# Designing a minibinder for a DUF4252 domain-containing protein from Bacteroidales

Target sequence: MKKATLMLVLTMAGSLAASAQDFASRFMMDFSKDTTIHCQTISPKMMEKLVNVHRKNNERAEARQLIAKLKSARIIQGADKPKYFLHAEKMLKHNRQRFIPLNQSTARGNNQIFVRRKEDFIIELIMLNKDSAAGTFTIVNLTGDMDDEFIRVLSGNK

Starting binder: NDDDEEEEIKELLRISALIMNIVLTLLNLGFKIFGKKKSEDKKESQKKIIRKQIKALRRLLKIARKKGVDPELVDRIQKYADRVDKELDQ

Modelled complex:
């Protein structure tokens, strides 16, 4: 009994380590041979440097509402091709227990927001967009400790 | 030391430009996702956030230019900031 319990704990620890990758990095791996889509990344280390600069030189309330709550950020951009948007939706479907729509109006269509929550915070946010007029496809993937104020600023609400 | 300071300024410039691009993308997508007819107060509040980010970026651009840090990078980021300012005045 005790030896079987110990083996279960070790297995679970390995699984938790494997789940550390963010959504955008998994998307880019699935399209690793595609040179027509590009990913811009702000790593946690880069984000820390920016937060320190804001603290030293000039603290601004509006900038703090967005930037100070982020740990990392990625933007994927490319042409509006069905394979990109459909693949991103498939990735979300395979992880519906982890990624939940922010609300019903962001669950479907050309513009979607999915979130992963821990306690009272959003720890990962994913925005999907396809814009036929501009001919563009975009993924935004944020990690951090995003609260209700972050969402209010993003949505333009008070 | 001067070499370390120049690399730090260059790195901060790149990070600040990327943050501004992310903020712009977030606000543009937020507009598309949460409604096509936002009130003028909400649009103005979002423009205020973007203008403050541009102001911070322009301060870094001024420092980098005075120190001669990577003039080609400074010029690209300056042109980007100018384009964003022009779009905000629309």
């Amino acid at each position: 009994m005790k030896k079987a319990t110990l083996m279960l704990v070790l297995t679970m620890a390995g699984s938790l380590a494997a789940s550390a990758q963010d959504f955008a990095s998994r998307f880019m791996m699935d399209f690793s041979k595609d040179t027509t889509i590009h990913c811009q990344t702000i790593s946690p280390k880069m984000m820390e440097k920016l937060v320190n600069v804001h603290r030293k030189n000039n603290e601004r309330a509006e900038a703090r509402q967005l930037i100070a709550k982020l740990k990392s950020a990625r933007i994927i951009q490319g042409a509006d091709k069905p394979k990109y948007f459909l693949h991103a939706e498939k990735m979300l479907k395979h992880n519906r227990q982890r990624f939940i729509p922010l609300n019903q109006s962001t669950a479907r269509g050309n513009n979607q927001i999915f979130v992963r929550r821990k306690e009272d915070f959003i720890i990962e946010l994913i925005m999907l967009n396809k814009d036929s007029a501009a001919g563009t496809f975009t993924i935004v993937n944020l990690t951090g400790d995003m609260d209700d104020e972050f969402i209010r600023v993003l949505s333009g609400n008070k | 030391n001067d070499d370390d300071e120049e690399e730090e300024i260059k790195e901060l410039l790149r990070i600040s430009a990327l943050i501004m691009n992310i903020v712009l993308t977030l606000l543009n997508l937020g507009f598309k996702i949460f409604g096509k007819k936002k009130s003028e107060d909400k649009k103005e509040s979002q423009k205020k956030i973007i203008r403050k980010q541009i102001k911070a970026l322009r301060r870094l651009l001024k420092i980098a230019r005075k120190k001669g840090v990577d003039p080609e990078l400074v010029d690209r980021i300056q042109k980007y900031a100018d384009r964003v300012d022009k779009e905000l005045d629309q």

All structures and binding effects described here are computational predictions, with no experimental measurements behind them.

## Helix 1 and the adjoining loop

What happens when binder Leu29 in helix 1 changes to His, and Lys38 in the loop to Glu?

Result: The variant ranks lower than the start, and its placement on the target is uncertain. Leu29 rests against target Met127 and Asn129, where a polar histidine may fit less well. The charge reversal at 38, which only grazes target residues 154–156, could also contribute.

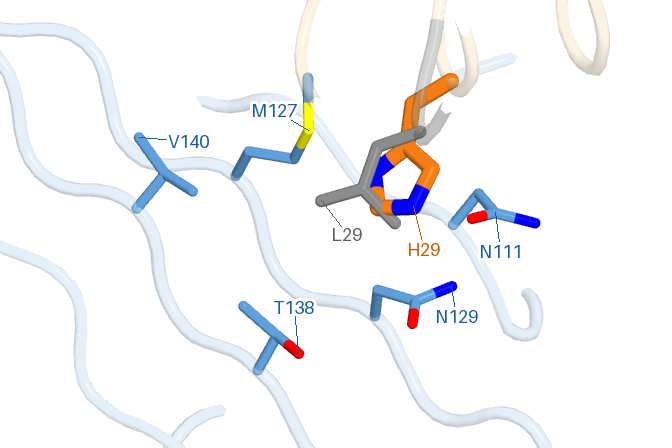
Leu29 to His near target Met127 and Asn129, with the old side chain gray, the new one orange and target residues blue. In every panel, a dashed line is a polar contact in that particular model; the text goes by what most predictions agree on, which may be fewer bonds.

How does the starting design respond to Glu11 to Gln and Leu27 to Gly, both in helix 1?

Result: The predicted effect is strongly negative, and no reliable binding arrangement emerges. Neutral glutamine cannot keep Glu11's salt bridge with target Lys49. Leu27 only brushes target Val153, but glycine there may destabilize the helix.

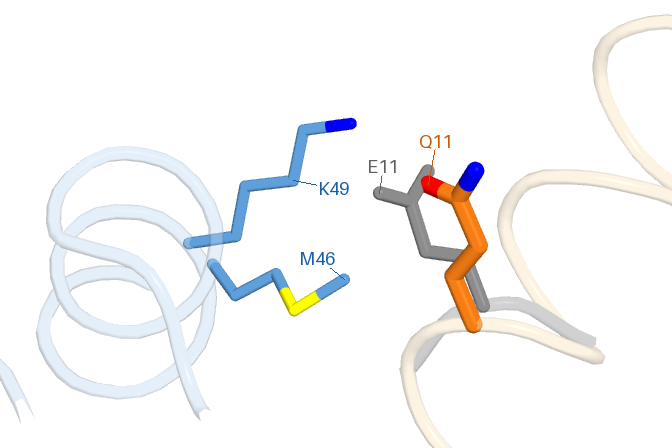
Glu11 to Gln, laid onto the earlier pose, beside target Met46 and Lys49.

What about Ile19 to Thr and Ile22 to Arg, midway along helix 1?

Result: This variant ranks far lower and cannot be placed with confidence. Ile19 meets target Ile42, Leu50 and Ile67, while Ile22 meets target Ile42, Ala73 and Ile75. Burying a hydroxyl and a charge against this nonpolar surface is probably costly.

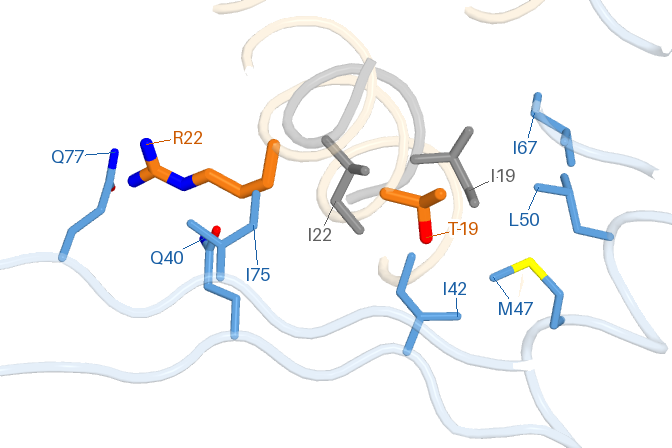
Ile19 to Thr and Ile22 to Arg, laid onto the earlier pose, near target Ile42, Leu50, Ile67 and Ile75.

What follows from Leu18 to Gln and Leu26 to Ala in the same helix?

Result: Predicted binding is about unchanged, so the start remains the working design. Gln18 keeps target Ile42 but loses Gln40. Leu26 lies against target Val140, Leu142 and Leu154, a patch that alanine hardly reaches. Despite those contacts, neither leucine appears essential here.

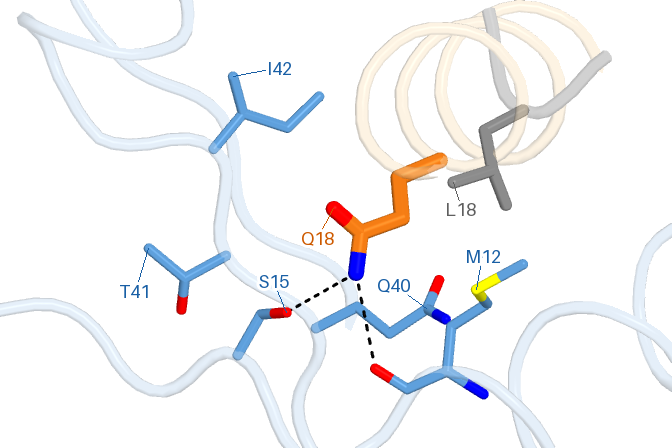
Leu18 to Gln beside target Gln40 and Ile42.

How do Ile19 to Leu and Leu27 to Phe, again in helix 1, compare?

Result: The variant is predicted to bind much more tightly and becomes the working design. Leu19 keeps the same nonpolar partners, while the larger Phe27 settles against target Val153 and Leu154. The binder shifts, losing Asn21's hydrogen bond to target Gln40 and gaining one from Gln46 to the target's Val153 backbone. Better hydrophobic fit is a plausible cause, though the mutations share the credit.

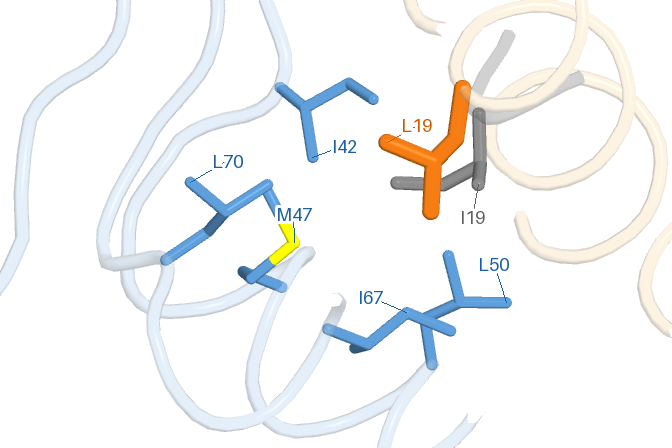
Ile19 to Leu among target Ile42, Leu50 and Ile67.

## Contacts across the three helices

What do Glu8 to Tyr in helix 1 and Ile49 to Asn in helix 2 do?

Result: The ranking falls far below the working design, and the binding geometry becomes uncertain. Glu8 has no lasting target contact, and Ile49 only skims target Glu62, Leu66 and Val153, so contacts explain little. Asparagine, polar and a poor helix former, may disturb the binder's own structure.

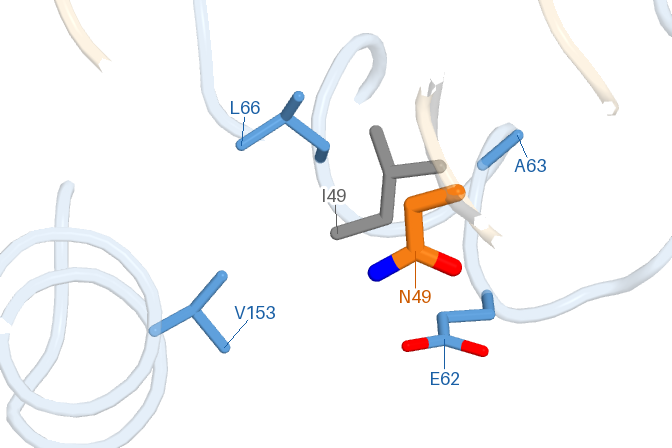
Ile49 to Asn, laid onto the earlier pose, near target Glu62, Leu66 and Val153.

What if Leu19 returns to Ile while Ile49 changes to Met?

Result: Much weaker binding is predicted. Ile19 touches the same target residues as leucine, and Met49 gains contact with target Glu62 and Ala63. However, Phe27 loses target Val153, and binder Arg59 loses target Asn57. Side-chain shape at either mutated position may govern how the helices sit.

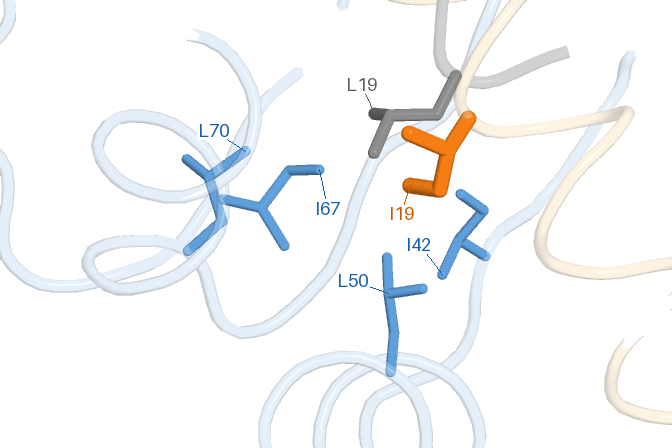
Leu19 to Ile among target Ile42, Leu50 and Ile67.

How does Leu26 to Ala fare alongside Arg76 to Tyr in helix 3?

Result: This pair ranks higher, and both mutations enter the working design. Ala26 gives up close contact with target Met127, Val140, Leu142 and Leu154. Where Arg76 has no stable partner, tyrosine lies against target Leu8 and Leu10 and hydrogen-bonds to the Val9 backbone. An aromatic ring suits this nonpolar N-terminal stretch and is the likelier source of the gain, although it is not tested alone.

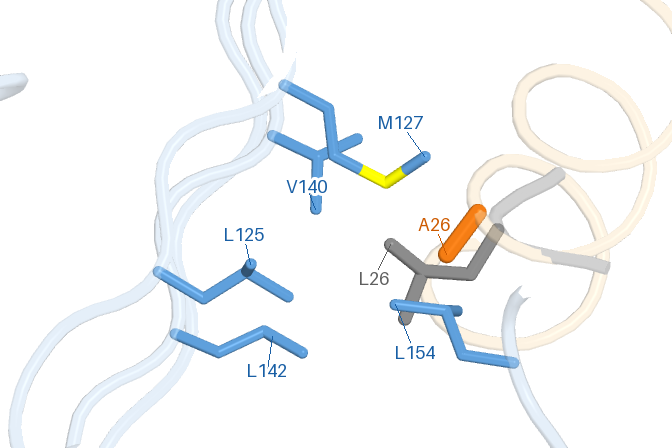
Leu26 to Ala facing target Met127, Val140, Leu142 and Leu154.

What comes of Asn21 to Val in helix 1 and Lys42 to Met in helix 2?

Result: The variant is predicted to bind more weakly. Valine loses Asn21's hydrogen bond to the target's Leu6 backbone and its contact with Leu8. Met42 sits more loosely than lysine against target Gly156, Asn157 and Lys158. The binder also moves, breaking its salt bridges to target Lys49 and Asp131. These lost polar interactions may account for the decline.

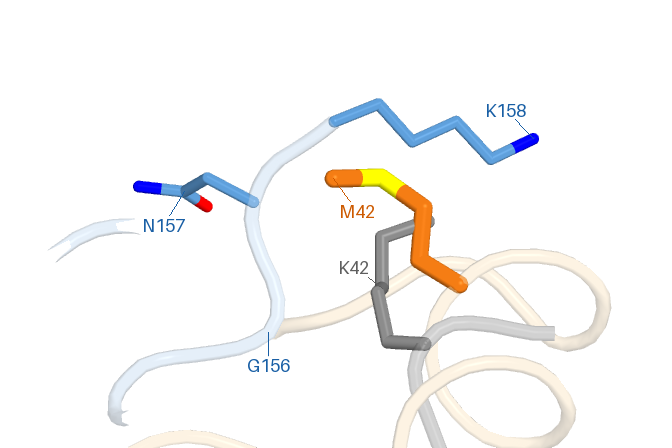
Lys42 to Met beside target Gly156, Asn157 and Lys158.

## Around the target's C-terminal end

What is the effect of Gly30 to Tyr and Ile33 to Thr, late in helix 1?

Result: The predicted effect is positive, and the working design takes both mutations. Tyrosine fills space left by glycine, contacting target Ile113, Met127, Leu154 and Ser155. Thr33 keeps isoleucine's partners, target Thr106, Asn111 and Ile113, a partly polar patch that may suit its hydroxyl. Either mutation could supply the benefit.

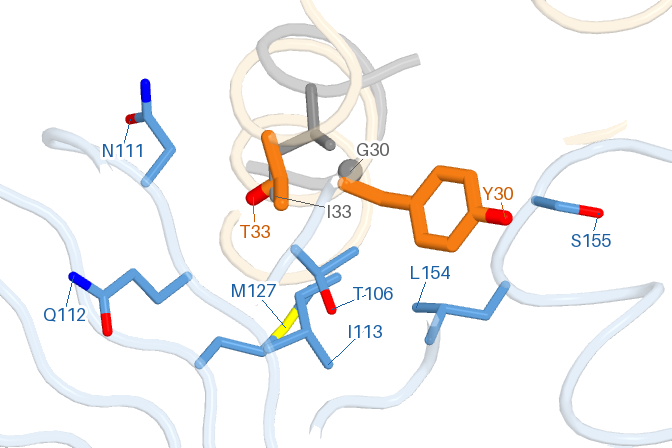
Gly30 to Tyr and Ile33 to Thr near target Thr106, Asn111, Ile113, Met127 and Leu154.

How does helix 2 respond to Gln46 to Phe and Ala56 to Asp?

Result: The variant ranks lower. Gln46 touches target Met1 and Gly156 and hydrogen-bonds to the Leu154 backbone, a bond the phenylalanine ring cannot make. Binder Phe27 and Tyr30 also lose their contact with target Leu154. Asp56, replacing a marginally engaged alanine, forms a salt bridge with target Arg60, apparently too little to compensate.

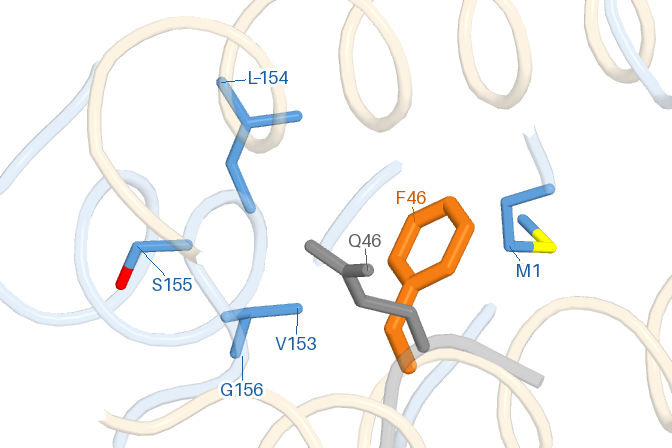
Gln46 to Phe near target Met1, Val153, Leu154 and Gly156.

What happens with Lys38 to Leu in the loop and Leu73 to His in helix 3?

Result: The ranking holds about level, and neither mutation is kept. Leu38 gains a faint contact with target Ser155, while His73 loses one with target Leu10. Both positions are peripheral, which probably explains the tolerance.

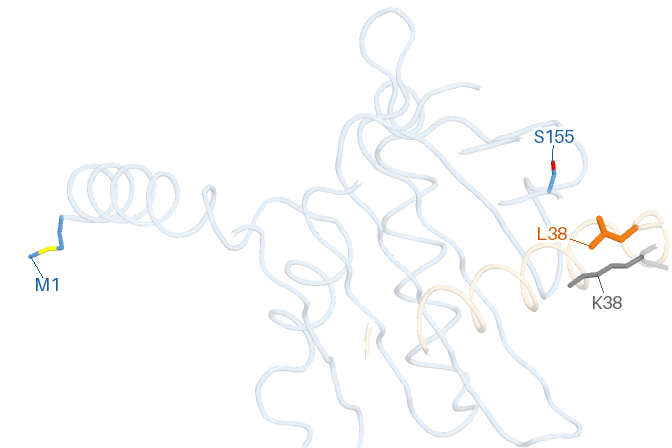
Lys38 to Leu near target Met1 and Ser155.

What about Thr25 to Ile and Tyr30 to Ala in helix 1?

Result: Predicted binding is much the same, and the working design stays. Ile25 keeps target Ile75 but loses Val140, and Ala30 retains only target Leu154. The ring at 30 thus seems dispensable, unless Ile25 offsets its loss. Alanine, like tyrosine, may serve by supporting the helix better than glycine.

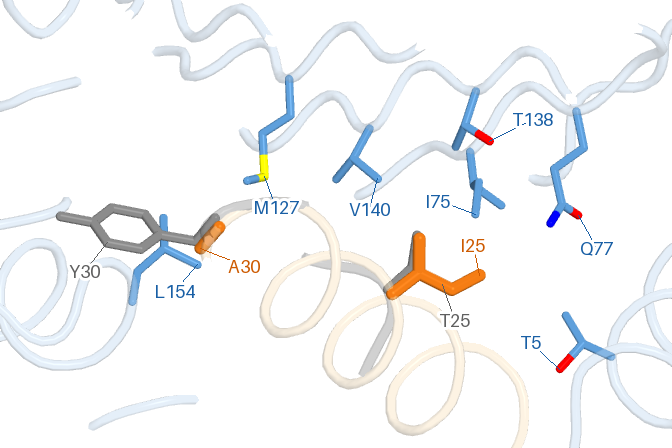
Thr25 to Ile and Tyr30 to Ala near target Ile75, Met127, Val140 and Leu154.

## Along the target's N-terminal stretch

How do Lys66 to Glu in helix 2 and Arg83 to Tyr in helix 3 fare?

Result: The predicted effect is neutral, and neither is adopted. Binder position 66 stays clear of the target with either charge. Tyr83 touches target Leu6 as arginine does, while neighboring Val84 loses that contact, so the ring seems to add little.

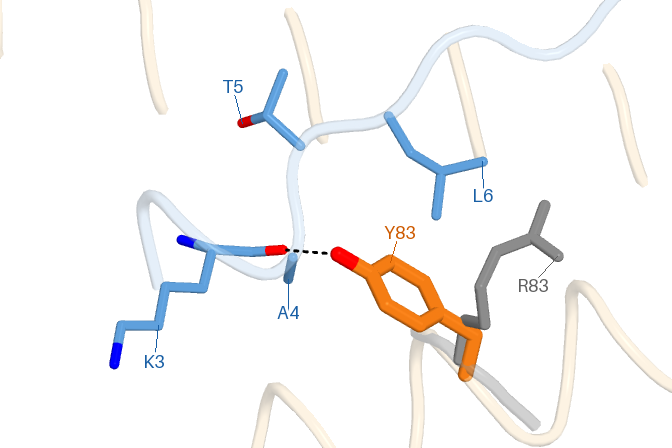
Arg83 to Tyr beside target Leu6.

What follows from Arg14 to Ser and Leu18 to Gly in helix 1?

Result: Binding is predicted to weaken. Serine keeps target Met12 but loses Arg14's contact with Leu10 and its hydrogen bond to the Thr11 backbone. Glycine gives up Leu18's close fit against target Met12, Gln40 and Ile42. Since glutamine is tolerated at 18 in an earlier variant, side-chain length or helix stability may matter more there than hydrophobicity.

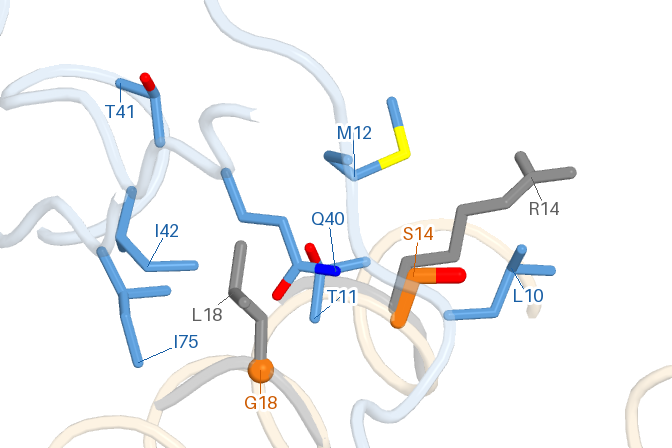
Arg14 to Ser and Leu18 to Gly near target Leu10, Thr11, Met12, Gln40 and Ile42.

What do Glu11 to Ser in helix 1 and Leu88 to His in helix 3 do?

Result: This variant ranks lower. Serine forfeits the salt bridge with target Lys49, and histidine loses Leu88's nonpolar contact with target Met1. The binder shifts, and Asn21 separates from target Leu6 and Leu8. Both variants that remove Glu11's charge fare worse, suggesting it matters, though each carries a second mutation.

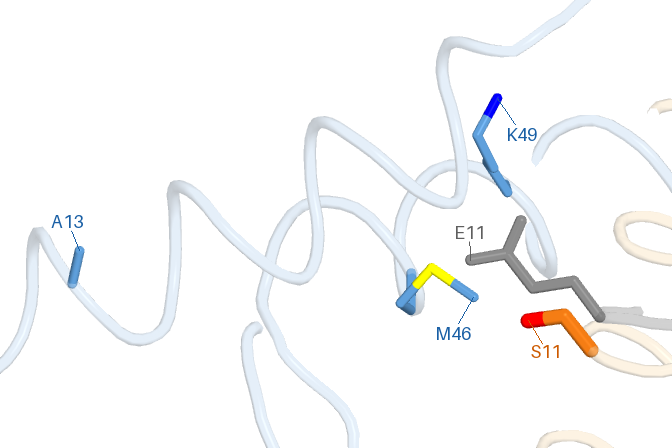
Glu11 to Ser near target Met46 and Lys49.

## The complete interface

The best design carries Ile19 to Leu, Leu26 to Ala, Leu27 to Phe, Gly30 to Tyr, Ile33 to Thr and Arg76 to Tyr. It ranks far higher than the start, and its interface is predicted with confidence.

Final binder: NDDDEEEEIKELLRISALLMNIVLTAFNLYFKTFGKKKSEDKKESQKKIIRKQIKALRRLLKIARKKGVDPELVDYIQKYADRVDKELDQ

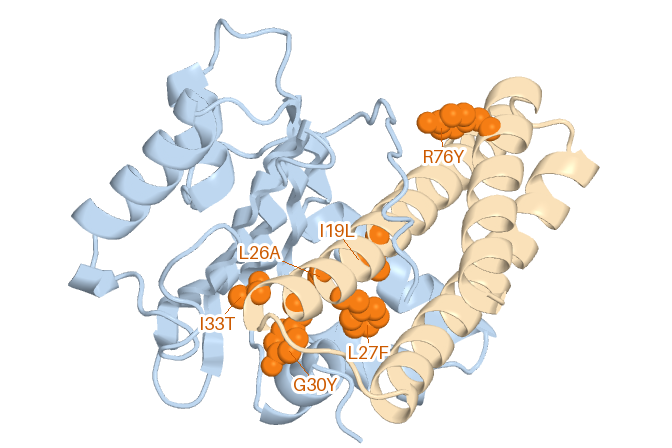
The final complex, with the target pale blue, the binder pale orange and side chains that differ from the start as orange spheres.

The predictions favor a hydrophobic face on binder helix 1: Ile15, Leu19 and Ile22 against the target surface around Ile42, Leu50 and Ile75, Phe27 against target Val153 and Leu154, and Leu29 against target Met127. In helix 3, Tyr76 and Leu88 offer nonpolar surface to the target's N-terminal stretch. Binder positions 26 and 30 can accommodate alanine.

Around this core, the predictions favor an acidic residue at binder position 11 for target Lys49, and hydrogen-bonding side chains at 14, 21, 42 and 46 for the target's terminal segments. They argue against polar or charged residues at 19 and 22, glycine at 18 or 27, and replacing Ile49. Because every variant pairs two mutations, each of these single-position preferences is an inference.